# A minibinder at the surface of cytidine deaminase

Our target was a cytidine deaminase from Alphaproteobacteria: MSVDEAVKELVEAAQLAKGNAYAPYSRFAVGAAVRLTDGTIIGAANFENASYGLSLCAETVALAAANAQGRLGDVEAIAVVGGDTAPVTPCGRCRQILNEAEQVAARPIAIYCATRGDDSVVTYSVAELLPFAFGTKDLGCTSSRTSQE

Our starting point was this 84-residue minibinder: GTLSVEEGREILDRVEKEVPATDLDYEDFKLYNDADAAVDQYDLALRRGMSPEKIEAARERHYAAFEAFAARMNEKFGLDLSLN

Co-folded model of the target and the binder:
Amino acid sequence: MSVDEAVKELVEAAQLAKGNAYAPYSRFAVGAAVRLTDGTIIGAANFENASYGLSLCAETVALAAANAQGRLGDVEAIAVVGGDTAPVTPCGRCRQILNEAEQVAARPIAIYCATRGDDSVVTYSVAELLPFAFGTKDLGCTSSRTSQE
Amino acid sequence: GTLSVEEGREILDRVEKEVPATDLDYEDFKLYNDADAAVDQYDLALRRGMSPEKIEAARERHYAAFEAFAARMNEKFGLDLSLN
């Protein structure tokens, strides 16, 4: 019984991206990777700031990188890798950002949380992590169209 | 317990004034981010008059996030943050 190869690939990309972290204050590196609908993978890592309210989580940076390519509407999954003994989960800020990305994409975004080099992966949905979420529909707006039909 | 949007923001401002980033570990950053996101979502839910369910969910997340953050800051740094 093998781990899903697509999930494993995404987790490995997040692990690789973790090596690029800028975390001089916490000294705790987190990697993330998003998969797009065409199979493209974009990796990112956390980006801390001395004014710590300005710190960006790895998940946010990965989504921003997808958006920078015009592909925010194409995100279908994200992996987050951090910690040695238990996987980190998205912070509240990133949960809200993922919720909006899910509405833009008009599809669920699977969230995979893993530790370094471990086959064990915990899977969440956005709804599980942020029930009754505020989103773009609550403002009476239609979100950006997806990049594909 | 209750905590207003203004009181939550005052807690964040006080901690930022008194605790430099070099003293925070990753859990401290995560708790700060949770509280910061929660206060903004609660404020927005109130200002936009969202459904009672969404306002209550935002309120619960707001209080819980600040309860966890304040407890951690008090324990680690000797602050006397309080929630009502």

Every structure and binding effect here was computed rather than measured.

Let's first walk across the site. At one end, the binder's first helix, the following loop and the second helix surrounded target Tyr52. The second helix then ran past target Thr89, Cys91 and Arg93. At the far end, it joined the third helix against the target stretch from Leu130 to Asp138.

## Around target Tyr52

The first mutant combined L24V, Y26N and Y32N. Binder Leu24, in the loop, lay against target Tyr52. On the second helix, Tyr26 touched target Phe28 and Val30, and Tyr32 touched target Tyr52 and Gly53. Predicted binding deteriorated sharply, and no reliable pose emerged. Trading aromatic rings for small amides probably removed useful packing.

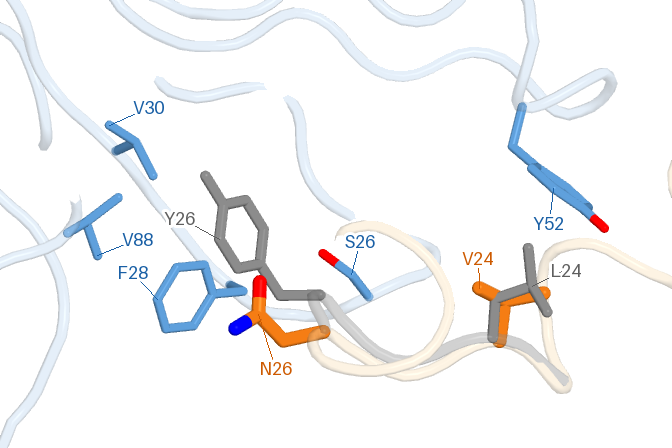
Y26N and L24V near target Phe28, Val30 and Tyr52, with old side chains gray, new ones orange and target residues blue. Here and below, any dashes link polar atoms that lie close in one sampled model; the text counts only contacts that most of the models share.

The starting design therefore remained the parent sequence, the best so far and the base for the next swaps, F29W and A37G. Binder Phe29 nestled among target Tyr25, Ser26, Glu48, Tyr52 and Ser55, while Ala37 met target Arg93. This mutant was expected to bind more weakly, and its placement was uncertain. Tryptophan may have been too bulky, or glycine may have destabilized the helix.

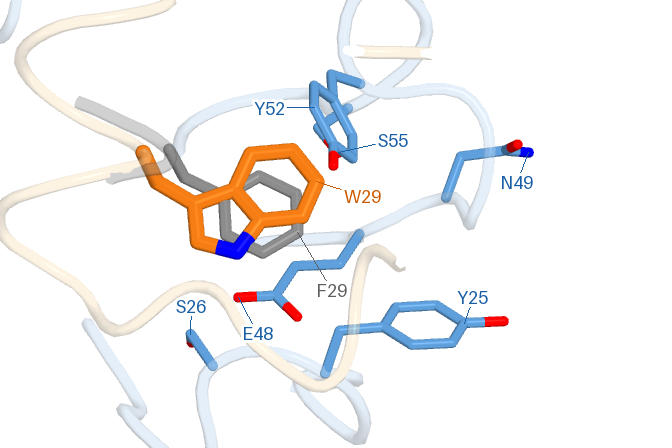
F29W among target Tyr25, Glu48, Tyr52 and Ser55.

Next, L24Q changed the leucine beside target Tyr52, and Q41L changed a second-helix glutamine resting on target Gln96. The pair seemed to leave computed affinity far lower. There was no dependable pose to inspect, but a polar amide plausibly covered the tyrosine ring less well than leucine.

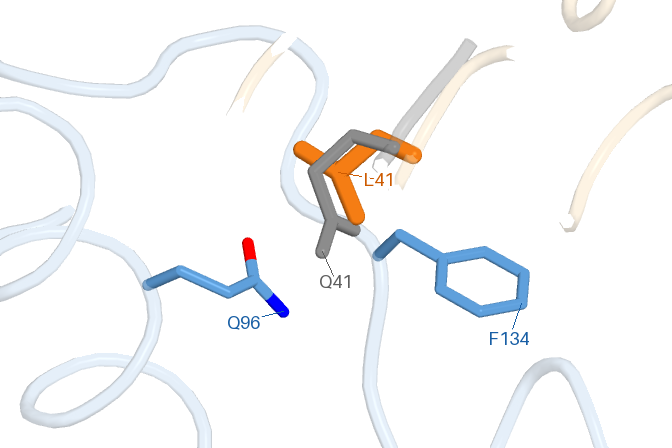
Q41L beside target Gln96 and Phe134.

A21P and A57R replaced a loop alanine touching target Tyr25 and Ala50 and a third-helix alanine touching target Phe132. With both present, the binder's predicted hold loosened, and its position became unclear. Proline might have strained the loop, or arginine crowded its neighbors.

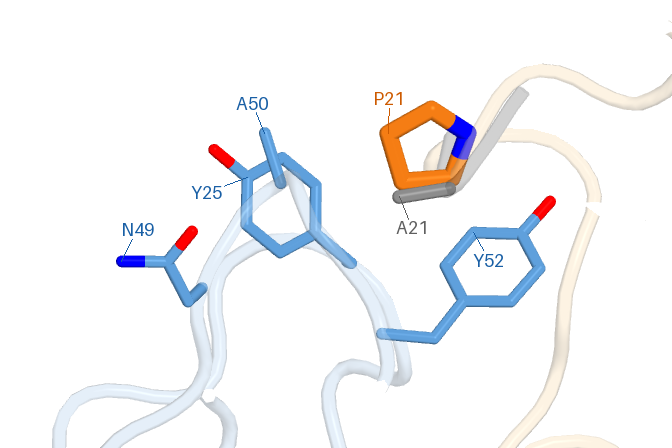
A21P near target Tyr25, Ala50 and Tyr52.

Then came E16Q with F29Q. Binder Glu16, on the first helix, leaned on target Tyr52 and made a backbone hydrogen bond to it, while Phe29 filled the neighboring pocket. Predicted binding persisted about unchanged, so the parent sequence stayed. Gln16 kept the packing without the bond, and Gln29 bonded to the backbone of target Tyr52. That polar contact may have offset the losses.

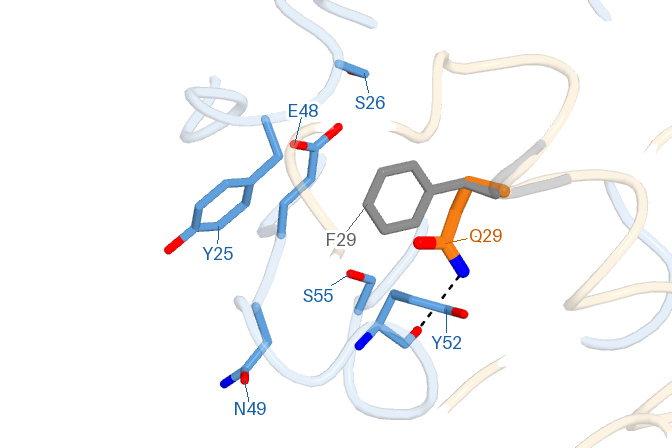
F29Q among target Tyr25, Glu48, Tyr52 and Ser55.

F29V changed the same pocket residue, alongside R61Y on the third helix. Binder Arg61 had lain against target Leu130 and hydrogen-bonded to the backbone of Pro131. The mutant was expected to show weaker binding than the parent sequence, and it gave no trustworthy pose. Valine offers neither phenylalanine's reach nor glutamine's amide, though losing the arginine could equally have mattered.

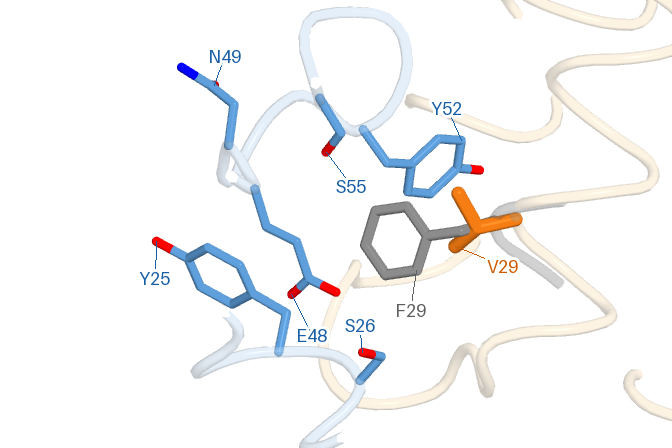
F29V with target Tyr25, Ser26, Tyr52 and Ser55.

## From target Tyr52 to Cys91 and Gly92

L24F enlarged the loop residue on target Tyr52, while D34E lengthened a second-helix aspartate bonded to the backbone of target Gly92. These swaps appeared to leave modelled affinity lower, with the binding geometry unresolved. Both kept their general chemistry, so added size was a possible cause.

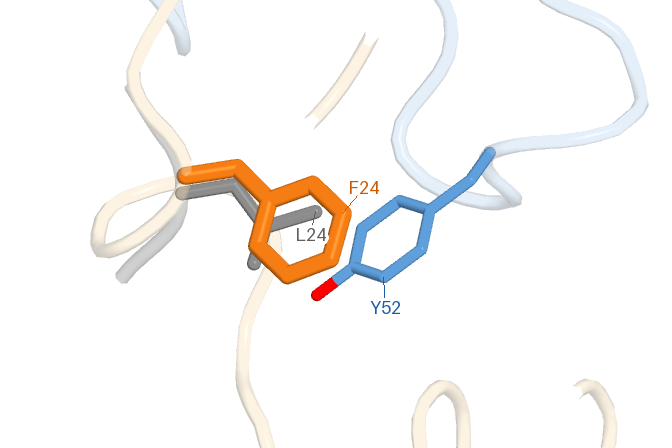
L24F beside target Tyr52.

The next mutant paired F29Q with K30Q. Next to the pocket-filling Phe29, binder Lys30 hydrogen-bonded to target Thr89 and touched Cys91, close to the positive charge of target Arg95. With these swaps, the predicted hold tightened, and this became the parent sequence.

Gln29 bonded to the backbone of target Tyr52, although binder Glu16 lost its own bond to that residue. Gln30 retained the Thr89 backbone bond and the Cys91 contact. Since the earlier F29Q mutant had been neutral, relief of charge repulsion was the likelier explanation, but K30Q was never tested alone.

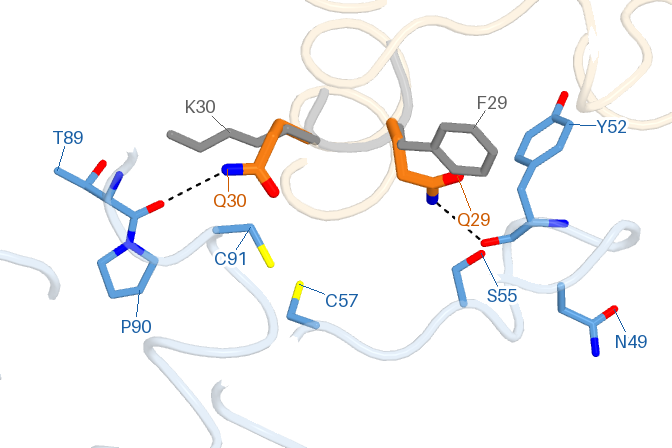
F29Q and K30Q near target Tyr52, Thr89 and Cys91.

Further along the second helix came D34T, Q41F and L44I. Asp34 had bonded to target Gly92, Gln41 had touched target Gln96, and Leu44 had touched target Phe134. Predicted binding improved, and all three swaps entered the parent sequence.

Thr34 kept the backbone bond and also packed against Gly92. Phe41 spanned Gln96 and Phe134, Ile44 stayed on Phe134, and binder Ala45 and Lys54 joined them there. Binder Glu16 regained its bond, while some contacts with target Ala133 and Asp138 disappeared. Better burial of the Phe134 ring plausibly helped.

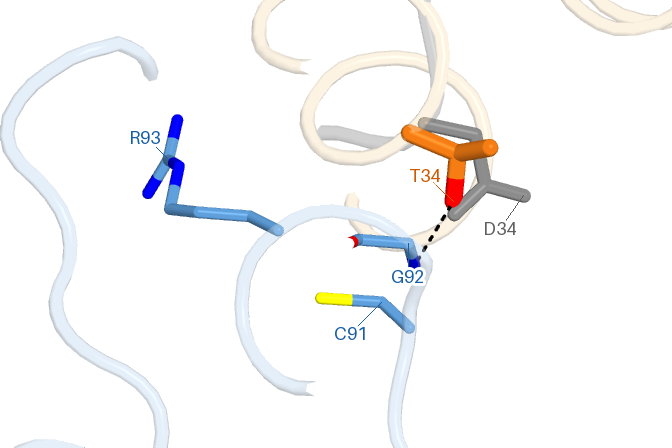
D34T beside target Cys91, Gly92 and Arg93.

V15S, Q29L and R48M followed. Binder Val15 made a backbone bond to target Tyr52, Gln29 now just grazed target Ser55, and Arg48 rested on target Leu139. This mutant was expected to bind more weakly than the parent sequence. Yet Ser15 and Met48 preserved their predecessors' contacts, and Leu29 packed against target Glu48, Tyr52 and Ser55. The contacts did not explain the decline.

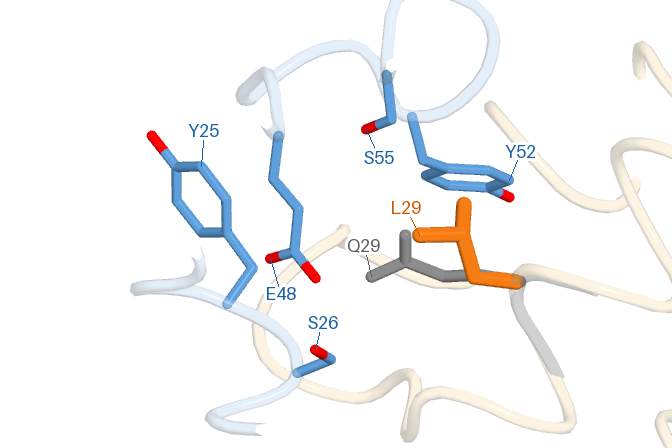
Q29L among target Glu48, Tyr52 and Ser55.

## Across the site, from target Tyr52 to Phe134

Consider Q30H, M50K and R61A together. Binder Gln30 engaged target Thr89 and Cys91, the loop residue Met50 covered target Phe134, and Arg61 held target Leu130 and Pro131. The swaps seemed to leave computed affinity much lower. His30 bonded to the backbones of Thr89 and Cys91, but neither Lys50 nor Ala61 kept a lasting contact. Those losses probably outweighed anything histidine added.

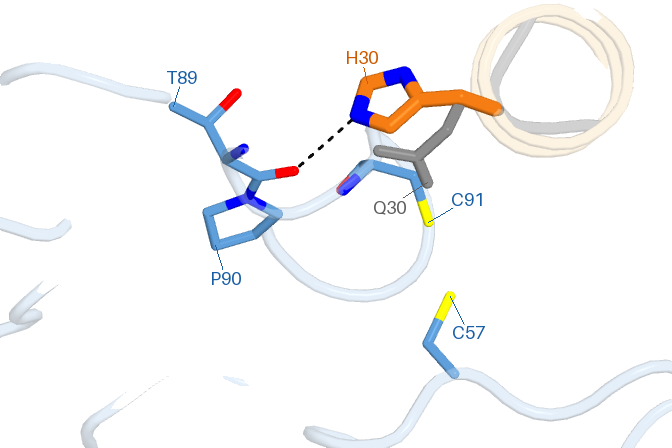
Q30H near target Thr89, Pro90 and Cys91.

L24Q and Y32H both altered residues flanking target Tyr52, with binder Tyr32 also reaching target Gly53. With this pair, the predicted hold loosened greatly. Both new residues still touched Tyr52, and Gln24 even bonded to the backbone of target Asn49. However, the Gly53 contact vanished, as did the backbone bonds from binder Val15 and Glu16 to Tyr52. More polar walls may have unsettled the whole enclosure.

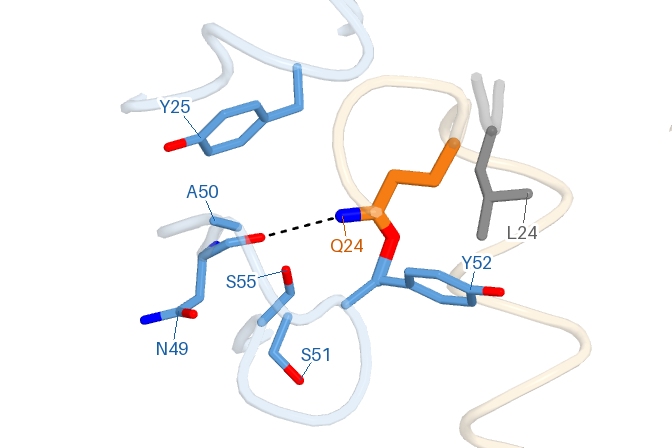
L24Q near target Asn49 and Tyr52.

N33M replaced a second-helix asparagine that touched target Cys91 and hydrogen-bonded to Arg93, while R61E reversed the charge facing target Leu130 and Pro131. Predicted binding deteriorated. Met33 spread over target Ser55, Cys57, Cys91 and Arg93 without that bond, and Glu61 merely brushed target Gln96. Some third-helix packing also disappeared. Methionine's extra reach apparently could not repay these losses.

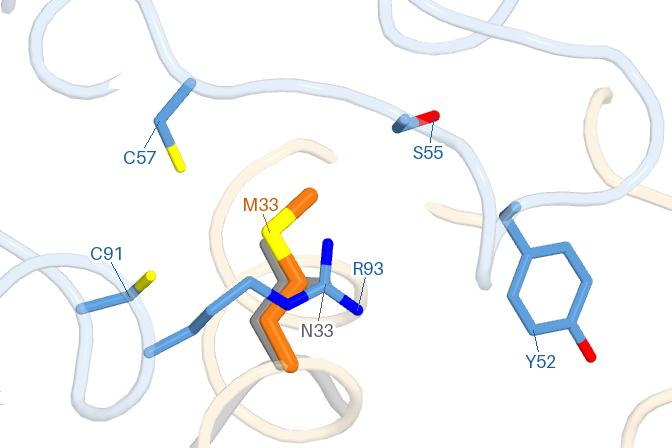
N33M among target Ser55, Cys57, Cys91 and Arg93.

Next were P20T, Y26Q and E53M. Binder Pro20 skimmed target Tyr52, Tyr26 lay across target Phe28, Val30 and Val88, and Glu53 touched target Phe132. The mutant was expected to bind far more weakly, and it could not be placed reliably. Removing a ring from that hydrophobic patch may have hurt, as may freeing the loop from proline.

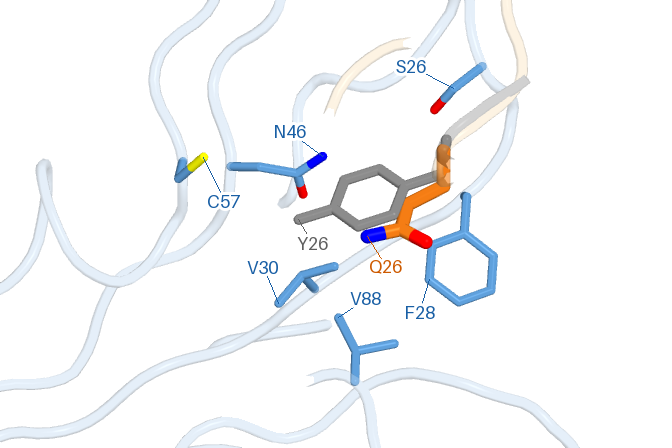
Y26Q facing target Phe28, Val30 and Val88.

L24V shortened the loop residue against target Tyr52, and A57P replaced the alanine against target Phe132. Together they appeared to leave modelled affinity higher, and both joined the parent sequence.

Val24 and Pro57 kept the same partners. Binder Gln29 gained a hydrogen bond to target Ser55 and Met50 reached target Asp138, while binder Glu53 and Lys54 lost packing. A subtle reseating may have helped, but neither swap could be credited alone. The result did suggest that the first mutant had suffered mainly from losing its tyrosines.

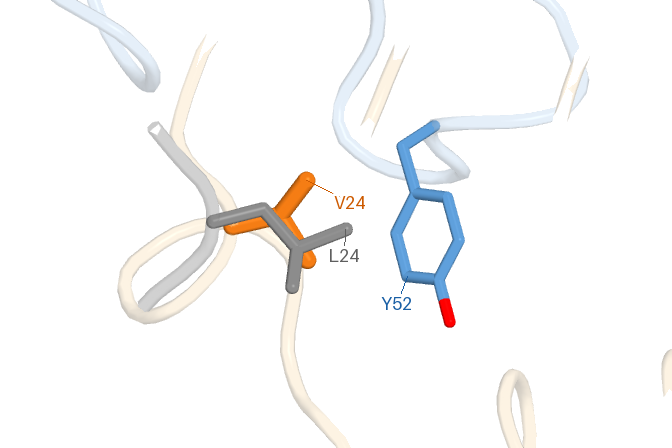
L24V against target Tyr52.

V24L restored leucine beside target Tyr52, and R61A removed the side chain holding target Leu130 and Pro131. With both present, the predicted hold loosened sharply, so the parent sequence stayed. Leu24 still touched Tyr52, but Ala61 found no stable partner. Gains elsewhere, including a salt bridge from binder Asp36 to target Arg93, did not compensate. Because leucine had served in earlier parent sequences, the missing arginine was the likelier cause.

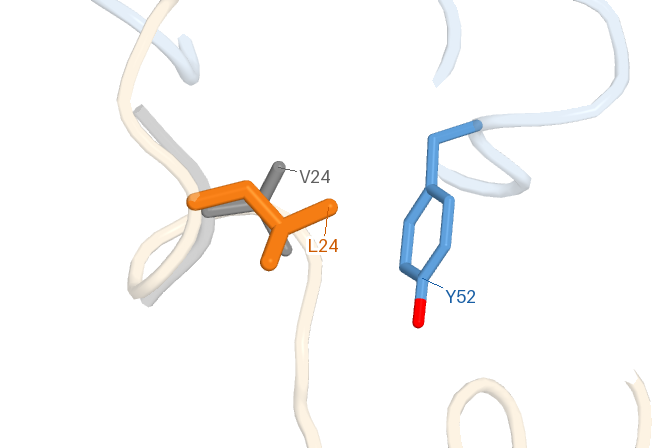
V24L against target Tyr52.

## The whole interface

The best design carried L24V, F29Q, K30Q, D34T, Q41F, L44I and A57P. It was predicted to bind far better than the start, with a confidently modelled interface.

Here is its sequence: GTLSVEEGREILDRVEKEVPATDVDYEDQQLYNTADAAVDFYDIALRRGMSPEKIEPARERHYAAFEAFAARMNEKFGLDLSLN

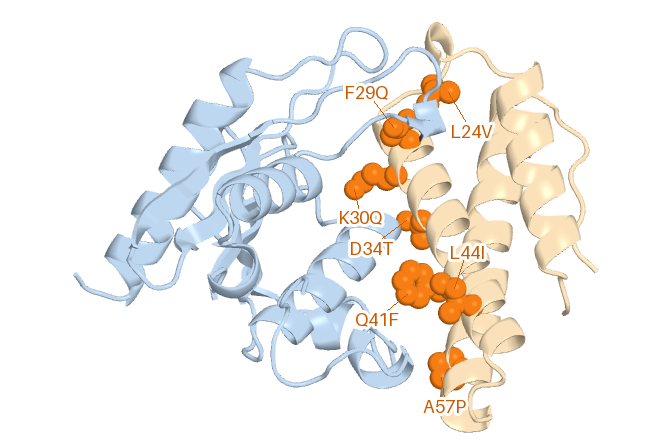
The final complex, with the target pale blue, the binder pale orange and side chains that differ from the start as orange spheres.

So what did this target want? Around its Tyr52, the predictions favored backbone bonds from binder positions 15 and 16, a compact aliphatic residue at 24, a hydrogen-bonding glutamine at 29 and tyrosine at 32. Binder Tyr26 covered the nearby hydrophobic patch.

In the middle, they favored neutral, polar binder residues: Gln30, Asn33 and Thr34 along target Thr89 to Arg93. At the far end, they favored hydrophobic side chains at 41, 44 and 50 around target Phe134, and a small one at 57 against target Phe132. Binder Lys54 kept its salt bridge to target Asp138, and Arg61 reached the backbone of target Pro131.

Swaps always came in groups, so these preferences remain inferences. Still, the predictions argued against glutamine or phenylalanine at 24, a positive charge at 30, and giving up the binder's tyrosines at 26 and 32. Every mutant that replaced binder Arg61 was predicted to bind more weakly.